# A minibinder against a cupin domain-containing protein

Our target is a cupin domain-containing protein: MGATKAHVNFDAPAILRKWPSRNNQRYANGTGPYLLVDGTLDGCILEFMAKPASMRHLYEIHTSPQPPLVSAVVSGEVVVELARLREFL

We start from this 67-residue minibinder: QNISLRDLAKFRKKYPEFFEEGEREAKKGSKKAFSKIRKQRKKVRSSKEKQLLELLKSFFKRAIERQ

Here is the predicted structure of the unmutated complex.
Amino acid sequence: MGATKAHVNFDAPAILRKWPSRNNQRYANGTGPYLLVDGTLDGCILEFMAKPASMRHLYEIHTSPQPPLVSAVVSGEVVVELARLREFL
Amino acid sequence: QNISLRDLAKFRKKYPEFFEEGEREAKKGSKKAFSKIRKQRKKVRSSKEKQLLELLKSFFKRAIERQ
Repeated sequence: MGATKAHVNFDAPAILRKWPSRNNQRYANGTGPYLLVDGTLDGCILEFMAKPASMRHLYEIHTSPQPPLVSAVVSGEVVVELARLREFL
Repeated sequence: QNISLRDLAKFRKKYPEFFEEGEREAKKGSKKAFSKIRKQRKKVRSSKEKQLLELLKSFFKRAIERQ
């Protein structure tokens, strides 16, 4: 029916980065975010979802875009939604 | 018109009734995945939300076809 298929390659290369924090807020004092995981989109999503929900705003996933659903930077509730829909994509 | 995961996340928050049972049943290969959608689709009024609903239905259909 639709011309676009919502396919996502979860084996695509991806990295998970974390921002340093102060009082549970990103602390961008020039050091910037740092690498936690260098692997696949699937591996990065699993690690992201293992973090306490209250801390997830400190993390972001970087990968090659996969239009229309996956952008180059994925974070916050978008990662949660991607994780929830993983078995359907 | 582009549909994003952020749009889907917002749609889930607004209409959780379409997602929880639907996802669970679709993973099992059950067409019950569509029951809440079929019964309550008149709640969805905007063109964008109708597109999101059709996308969600396609996810469930694909999952059911995979078994």

The site combines a helical stretch of the target, from E77 to F88, with neighbouring loops. Binder helix 1 lies against the target's hydrophobic L69, V78 and L82 and its acidic E77 and E81. Helices 2 and 4 gather around target F88, and helix 4 also reaches the target loop containing A6.

Every structure here is predicted, and every statement about binding is computed from those structures rather than measured. Each mutant is built on, and compared with, the best design so far, which we call the incumbent. Mutated positions always belong to the binder.

## Around target F88

We begin with A to T at position 9 and F to D at position 59. The pair is predicted to impair binding severely. Binder A9 normally sits against target E77 and E81, and F59 against target A6, L85 and L89. The mutant cannot be placed reliably, but burying a carboxylate in that hydrophobic patch is a plausible cost.

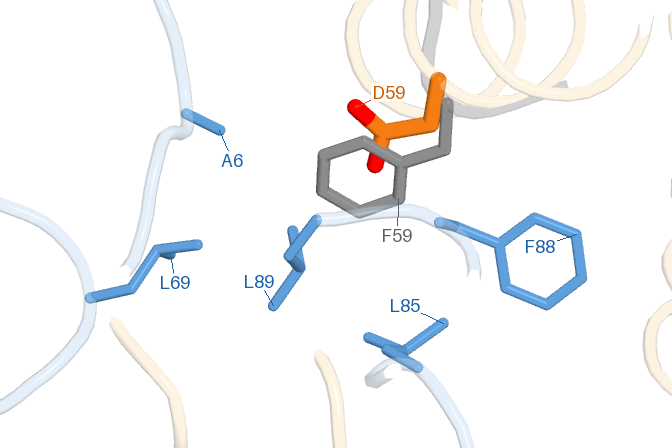
F to D at position 59, overlaid on the incumbent's pose near target L85 and L89, with the old side chain gray, the new one orange and target residues blue. These views use one predicted model apiece and draw its polar contacts as dashes; the text goes by what most predictions agree on, which may be fewer bonds.

Next come E to D at position 23 and R to A at position 62. Predicted affinity is lower. The binder shifts, and position 23 trades its contact with target F88 for a salt bridge to R84. Alanine cannot reproduce the arginine's hydrogen bonds to the target backbone at A6 and L89, and the new charge pair apparently fails to compensate.

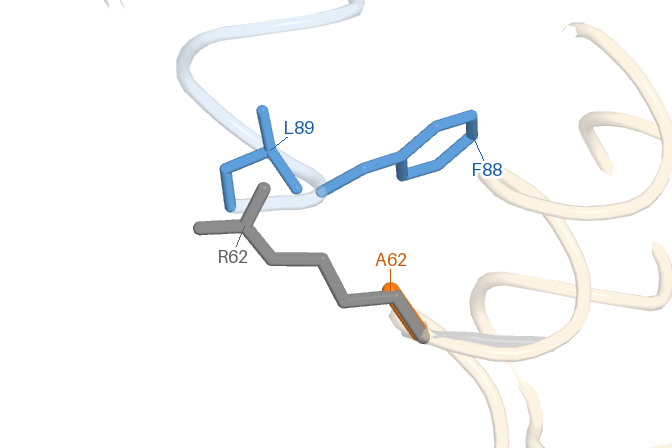
R to A at position 62 near target F88 and L89, with the incumbent overlaid on the mutant's pose.

Now take R to K at position 6 with E to D at position 23. Predicted affinity falls sharply. In the incumbent, R6 pairs with target E77 and touches V78, while E23 rests on target F88. Both mutations preserve charge, yet no dependable pose emerges, so side-chain length and shape may matter.

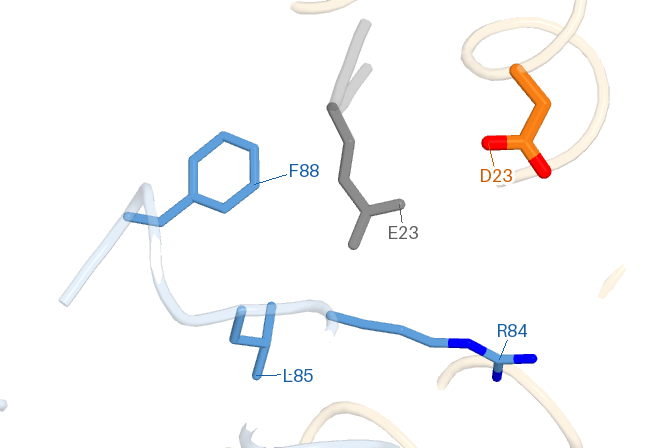
E to D at position 23, overlaid on the incumbent's pose near target R84 and F88.

Changing R to I at position 6 and K to W at position 27 is predicted to impair binding greatly. Isoleucine still touches target V78, and tryptophan still touches target E87, but the salt bridges to E77 and E87 disappear. Despite its size, tryptophan also loses the lysine's contact with target F88.

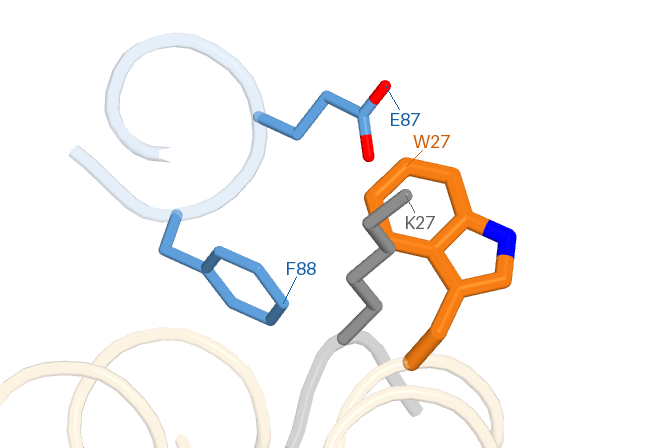
K to W at position 27, beside target E87 and F88.

## Along binder helices 1 and 4

With L to T at position 5 and R to H at position 12, predicted affinity is much lower. The leucine nestles among target L69, V78 and L82; threonine hydrogen-bonds to the backbone of L69 but offers less hydrophobic surface. Histidine replaces a salt bridge to target E81 with hydrogen bonds to E81 and R84. These new bonds seem a poor exchange.

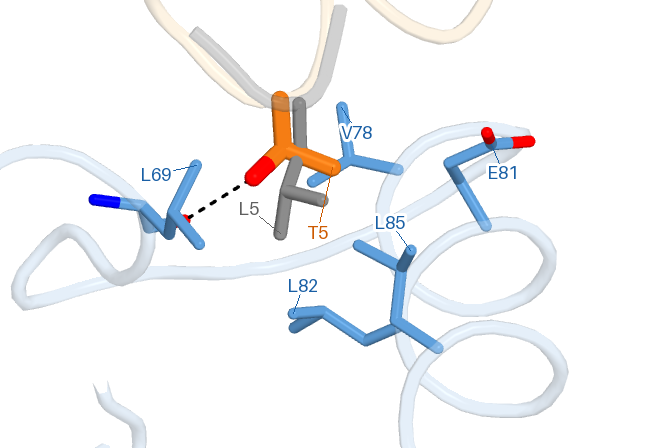
L to T at position 5, among target L69, V78, E81 and L82.

The next mutant carries A to H at position 9 and F to M at position 59, and is predicted to impair binding. Histidine keeps the contacts with target E77 and E81 and adds a hydrogen bond to E81. Methionine touches target L85 and F88 but gives up A6 and L89. Perhaps a flexible chain fills this space less well than a ring.

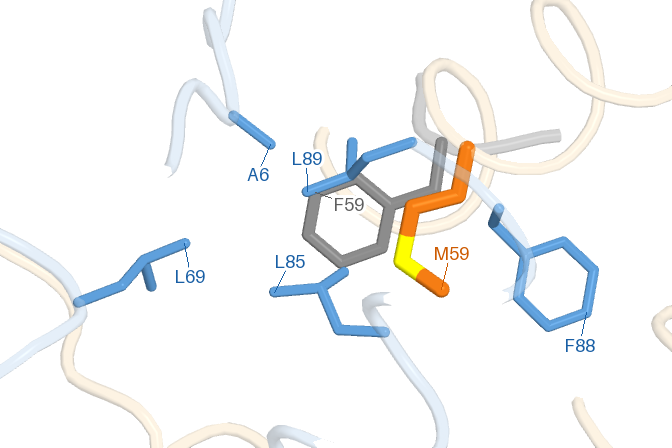
F to M at position 59, near target A6, L85, F88 and L89.

What about S to T at position 4 with R to A at position 62? Predicted affinity is essentially unchanged. Either residue at position 4 only grazes target P68 and L69. The arginine's hydrogen bonds vanish, while binder S58 and F59 gain contacts with target H7, which may offset the loss. The starting design remains the incumbent.

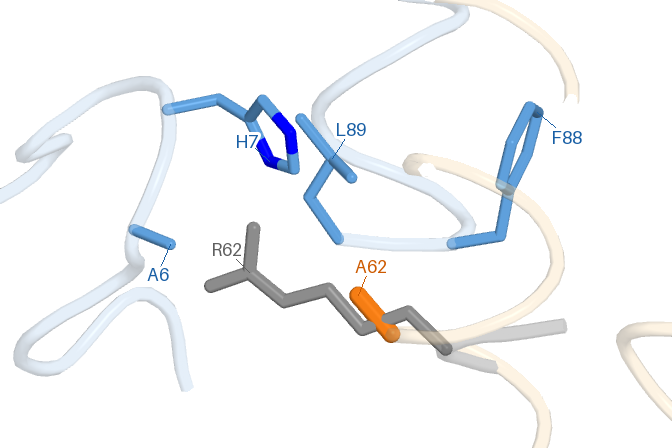
R to A at position 62, near target A6, H7 and L89.

Now consider I to V at position 3 and A to V at position 9. Together they are predicted to improve binding. Position 3 stays at the fringe of target P68 and L69, position 9 still meets target E77 and E81, and binder R6 loses its salt bridge to E77. Valine might fit more snugly than alanine, but the contacts do not explain the gain. Both valines go forward in the new incumbent.

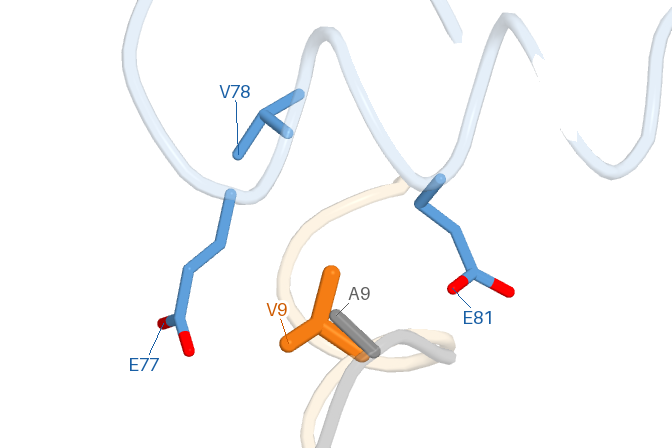
A to V at position 9, against target E77, V78 and E81.

## The target's end, L85 to L89

Mutating R to T at position 6 and K to Q at position 27 leaves predicted affinity about level, so the incumbent stays. Threonine hardly reaches target V78, which the arginine touches. Glutamine loses the salt bridge to target E87 but remains against F88. Recall that tryptophan loses that ring contact: it may matter more than the charge pair.

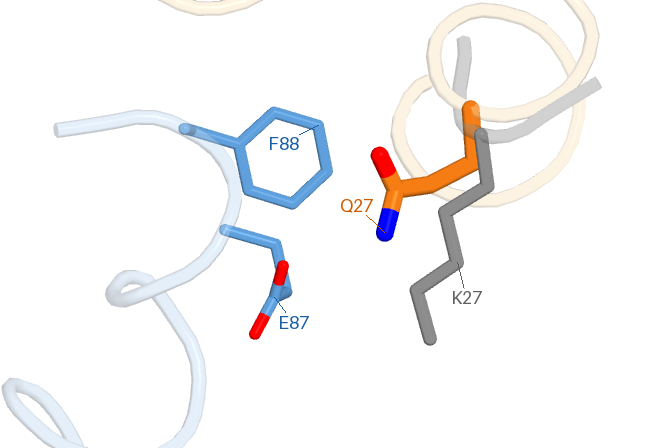
K to Q at position 27, beside target E87 and F88.

Next we have E to M at position 23 and F to Y at position 59. Predicted affinity drops a long way. Methionine keeps the contact with target F88. In this incumbent, F59 touches target L85, F88 and L89, whereas the tyrosine retains only L89, suggesting a less well seated ring in this mutant.

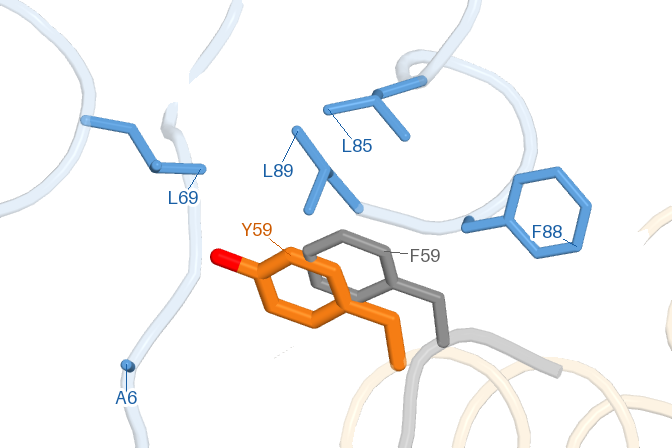
F to Y at position 59, near target L85, F88 and L89.

Pair F to Y at position 59 with E to D at position 23, and the mutant is predicted to impair binding, though less severely. Aspartate touches target F88, and tyrosine keeps L85 and L89 but misses F88. The same tyrosine thus sits differently with a different partner, and we cannot assign either loss to it alone.

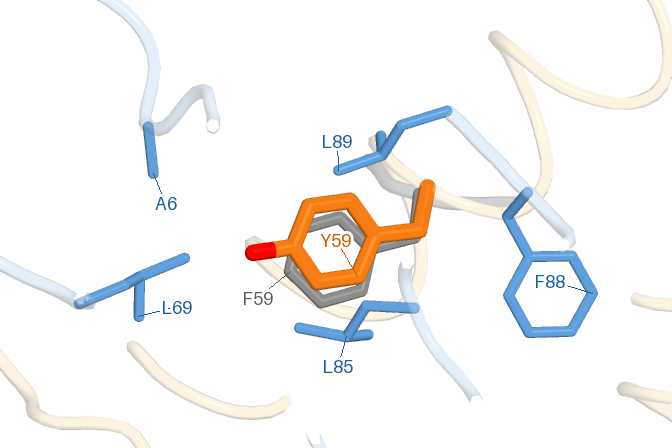
F to Y at position 59, with target A6, L69, L85, F88 and L89.

## The L69 patch and the helix 2 contacts

L to K at position 5, together with R to G at position 66, is predicted to impair binding heavily. The model finds no convincing placement. Lysine would bring a charge among target L69, V78 and L82. Glycine removes the side chain that hydrogen-bonds to the backbone of target E87, and could also loosen the binder's helix.

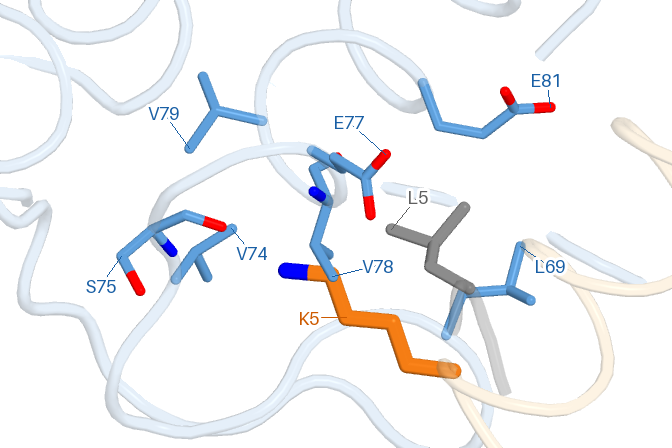
L to K at position 5, overlaid on the incumbent's pose near target L69 and V78.

We return to E to D at position 23 and R to A at position 62, now with both valines present. Predicted affinity is far lower. The binder moves, and neither new residue holds a consistent contact, so their links to target F88 and the backbone of A6 are gone. Binder R6, R12 and K27 lose packing too, suggesting disruption across the interface.

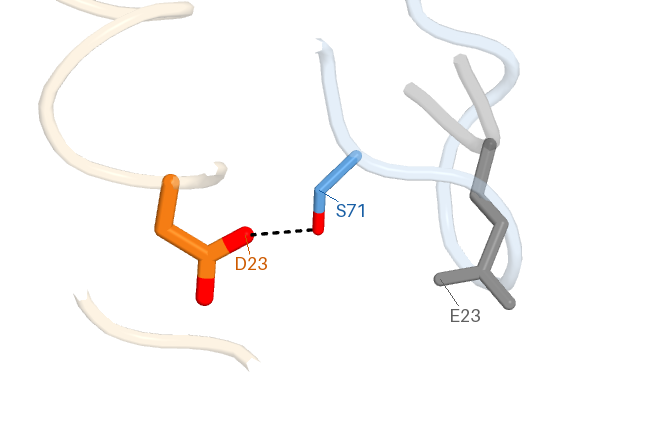
E to D at position 23, with target S71 shown and the incumbent overlaid on the mutant's pose.

For L to S at position 5 and K to Y at position 27, we see a large fall in predicted affinity. Serine hydrogen-bonds to the backbone of target L69 and still touches V78, but no longer reaches L82. Tyrosine lies against target E87 without the salt bridge or the F88 contact, much as tryptophan does.

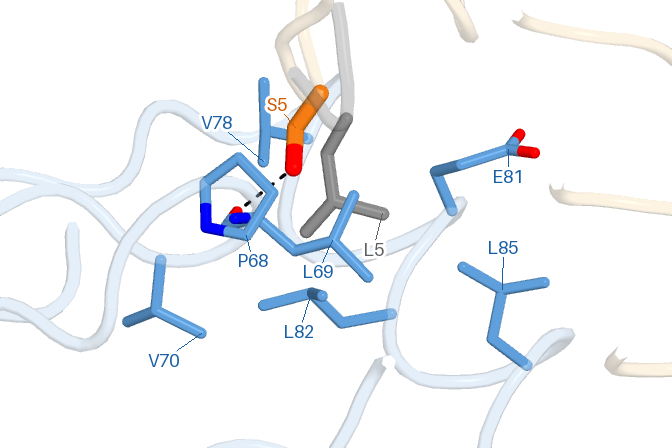
L to S at position 5, among target L69, V78 and L82.

K to D at position 27 comes with L to M at position 55. This combination is predicted to impair binding strongly, and its pose is uncertain. Binder L55 only skims target A6 and L69, whereas K27 pairs with target E87. Repulsion between aspartate and that glutamate is a reasonable suspect, though methionine may contribute.

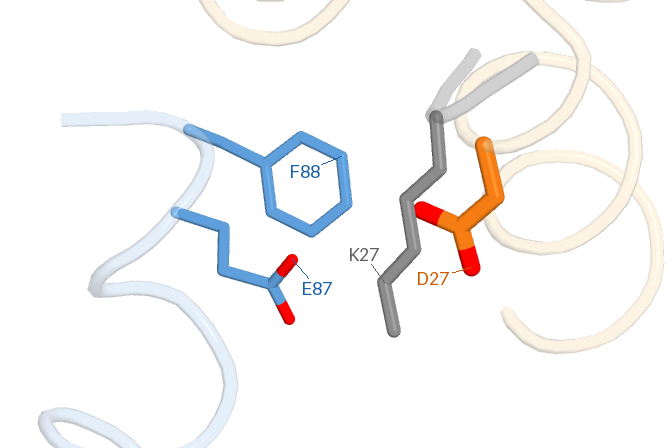
K to D at position 27, overlaid on the incumbent's pose beside target E87 and F88.

With R to F at position 6 and E to V at position 23, predicted affinity is much lower. Phenylalanine makes less contact with target V78 than arginine does. Valine stays against target F88, and binder A26 joins it there. These modest contact changes do not account for so large a loss.

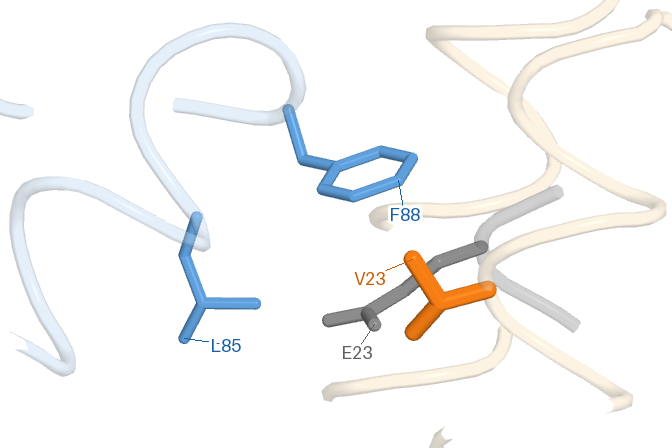
E to V at position 23, near target L85 and F88.

## Helix 1 and the target loop from A6 to V8

Now change L to P at position 5 and R to A at position 12. Predicted affinity falls steeply. Proline keeps target L69 and V78 but loses L82, while alanine gives up the salt bridge to target E81 and the contact with R84. Neighbouring contacts rearrange as well, perhaps because proline alters the start of helix 1.

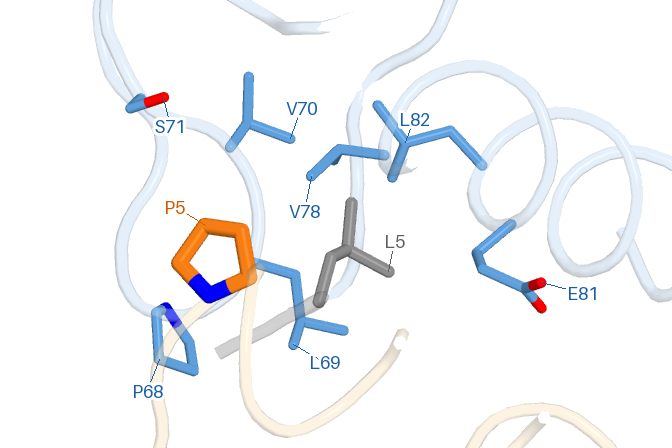
L to P at position 5, near target L69, V78 and L82.

F to Y at position 59, combined with R to A at position 62, is predicted to improve binding. Tyrosine preserves the ring's contacts with target L85, F88 and L89, adds H7, and hydrogen-bonds to the backbone of V8. Alanine gives up the hydrogen bond to target A6. Elsewhere, binder L8, A26 and L55 settle against target L85, F88 and L69, respectively. This mutant becomes the incumbent.

Neither mutation yields a gain in its earlier pairings. One reading is that removing the long arginine lets tyrosine reach the target loop. Another is that the earlier losses stem from replacing binder E23, a change they all share. Without single mutants, the credit belongs to the pair.

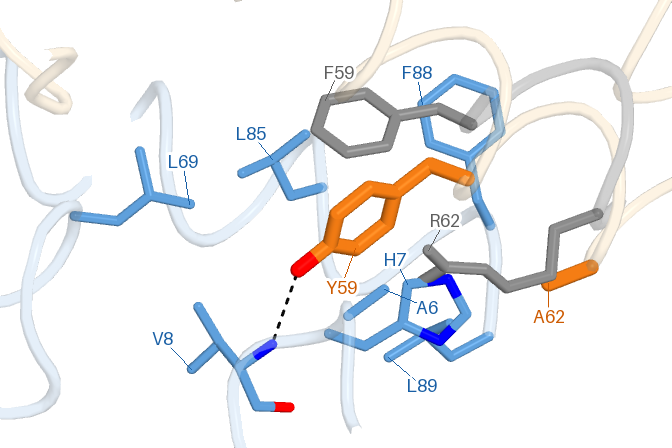
F to Y at position 59 and R to A at position 62, near target H7, V8, L85, F88 and L89.

On that background, take L to K at position 5 and R to I at position 12. Predicted affinity is far lower, and the binder has no trustworthy pose. Lysine presumably suits the hydrophobic patch at target L69, V78 and L82 poorly, and isoleucine cannot keep the salt bridge to target E81.

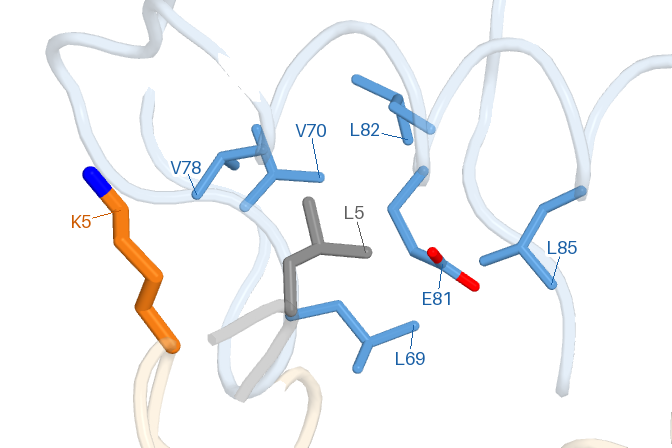
L to K at position 5, overlaid on the incumbent's pose near target L69, V78 and L82.

## The whole interface

Our best design overall is: QNVSLRDLVKFRKKYPEFFEEGEREAKKGSKKAFSKIRKQRKKVRSSKEKQLLELLKSYFKAAIERQ

It carries I to V at position 3, A to V at position 9, F to Y at position 59 and R to A at position 62. Its predicted affinity is much higher than the starting design's, and its interface is modelled with confidence.

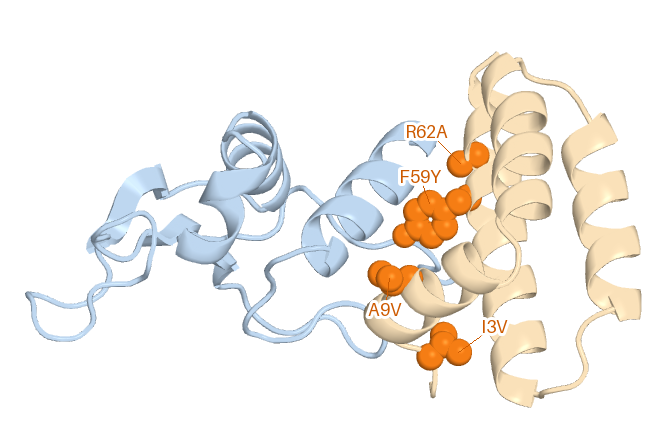
The final complex, with the target pale blue, the binder pale orange and side chains that differ from the start as orange spheres.

So what does this target want? Remembering that the mutations come in pairs, we can say that the predictions favor two hydrophobic anchors. One is leucine at position 5, against target L69, V78 and L82. The other is an aromatic ring at position 59, against target L85, F88 and L89, preferably a tyrosine that reaches the backbone of V8, accompanied by alanine at position 62.

Around these, they favor valine at position 9 together with valine at position 3, and positive side chains at positions 12 and 13 facing target E81 and E77. They also favor keeping target F88 surrounded by binder E23, A26, K27, F60 and A63, with glutamine tolerated at position 27.

The predictions argue against polar residues or proline at position 5, aspartate at position 27 or 59, bulky hydrophobic residues at position 6, aromatic rings at position 27, and replacing the glutamate at position 23, even with aspartate.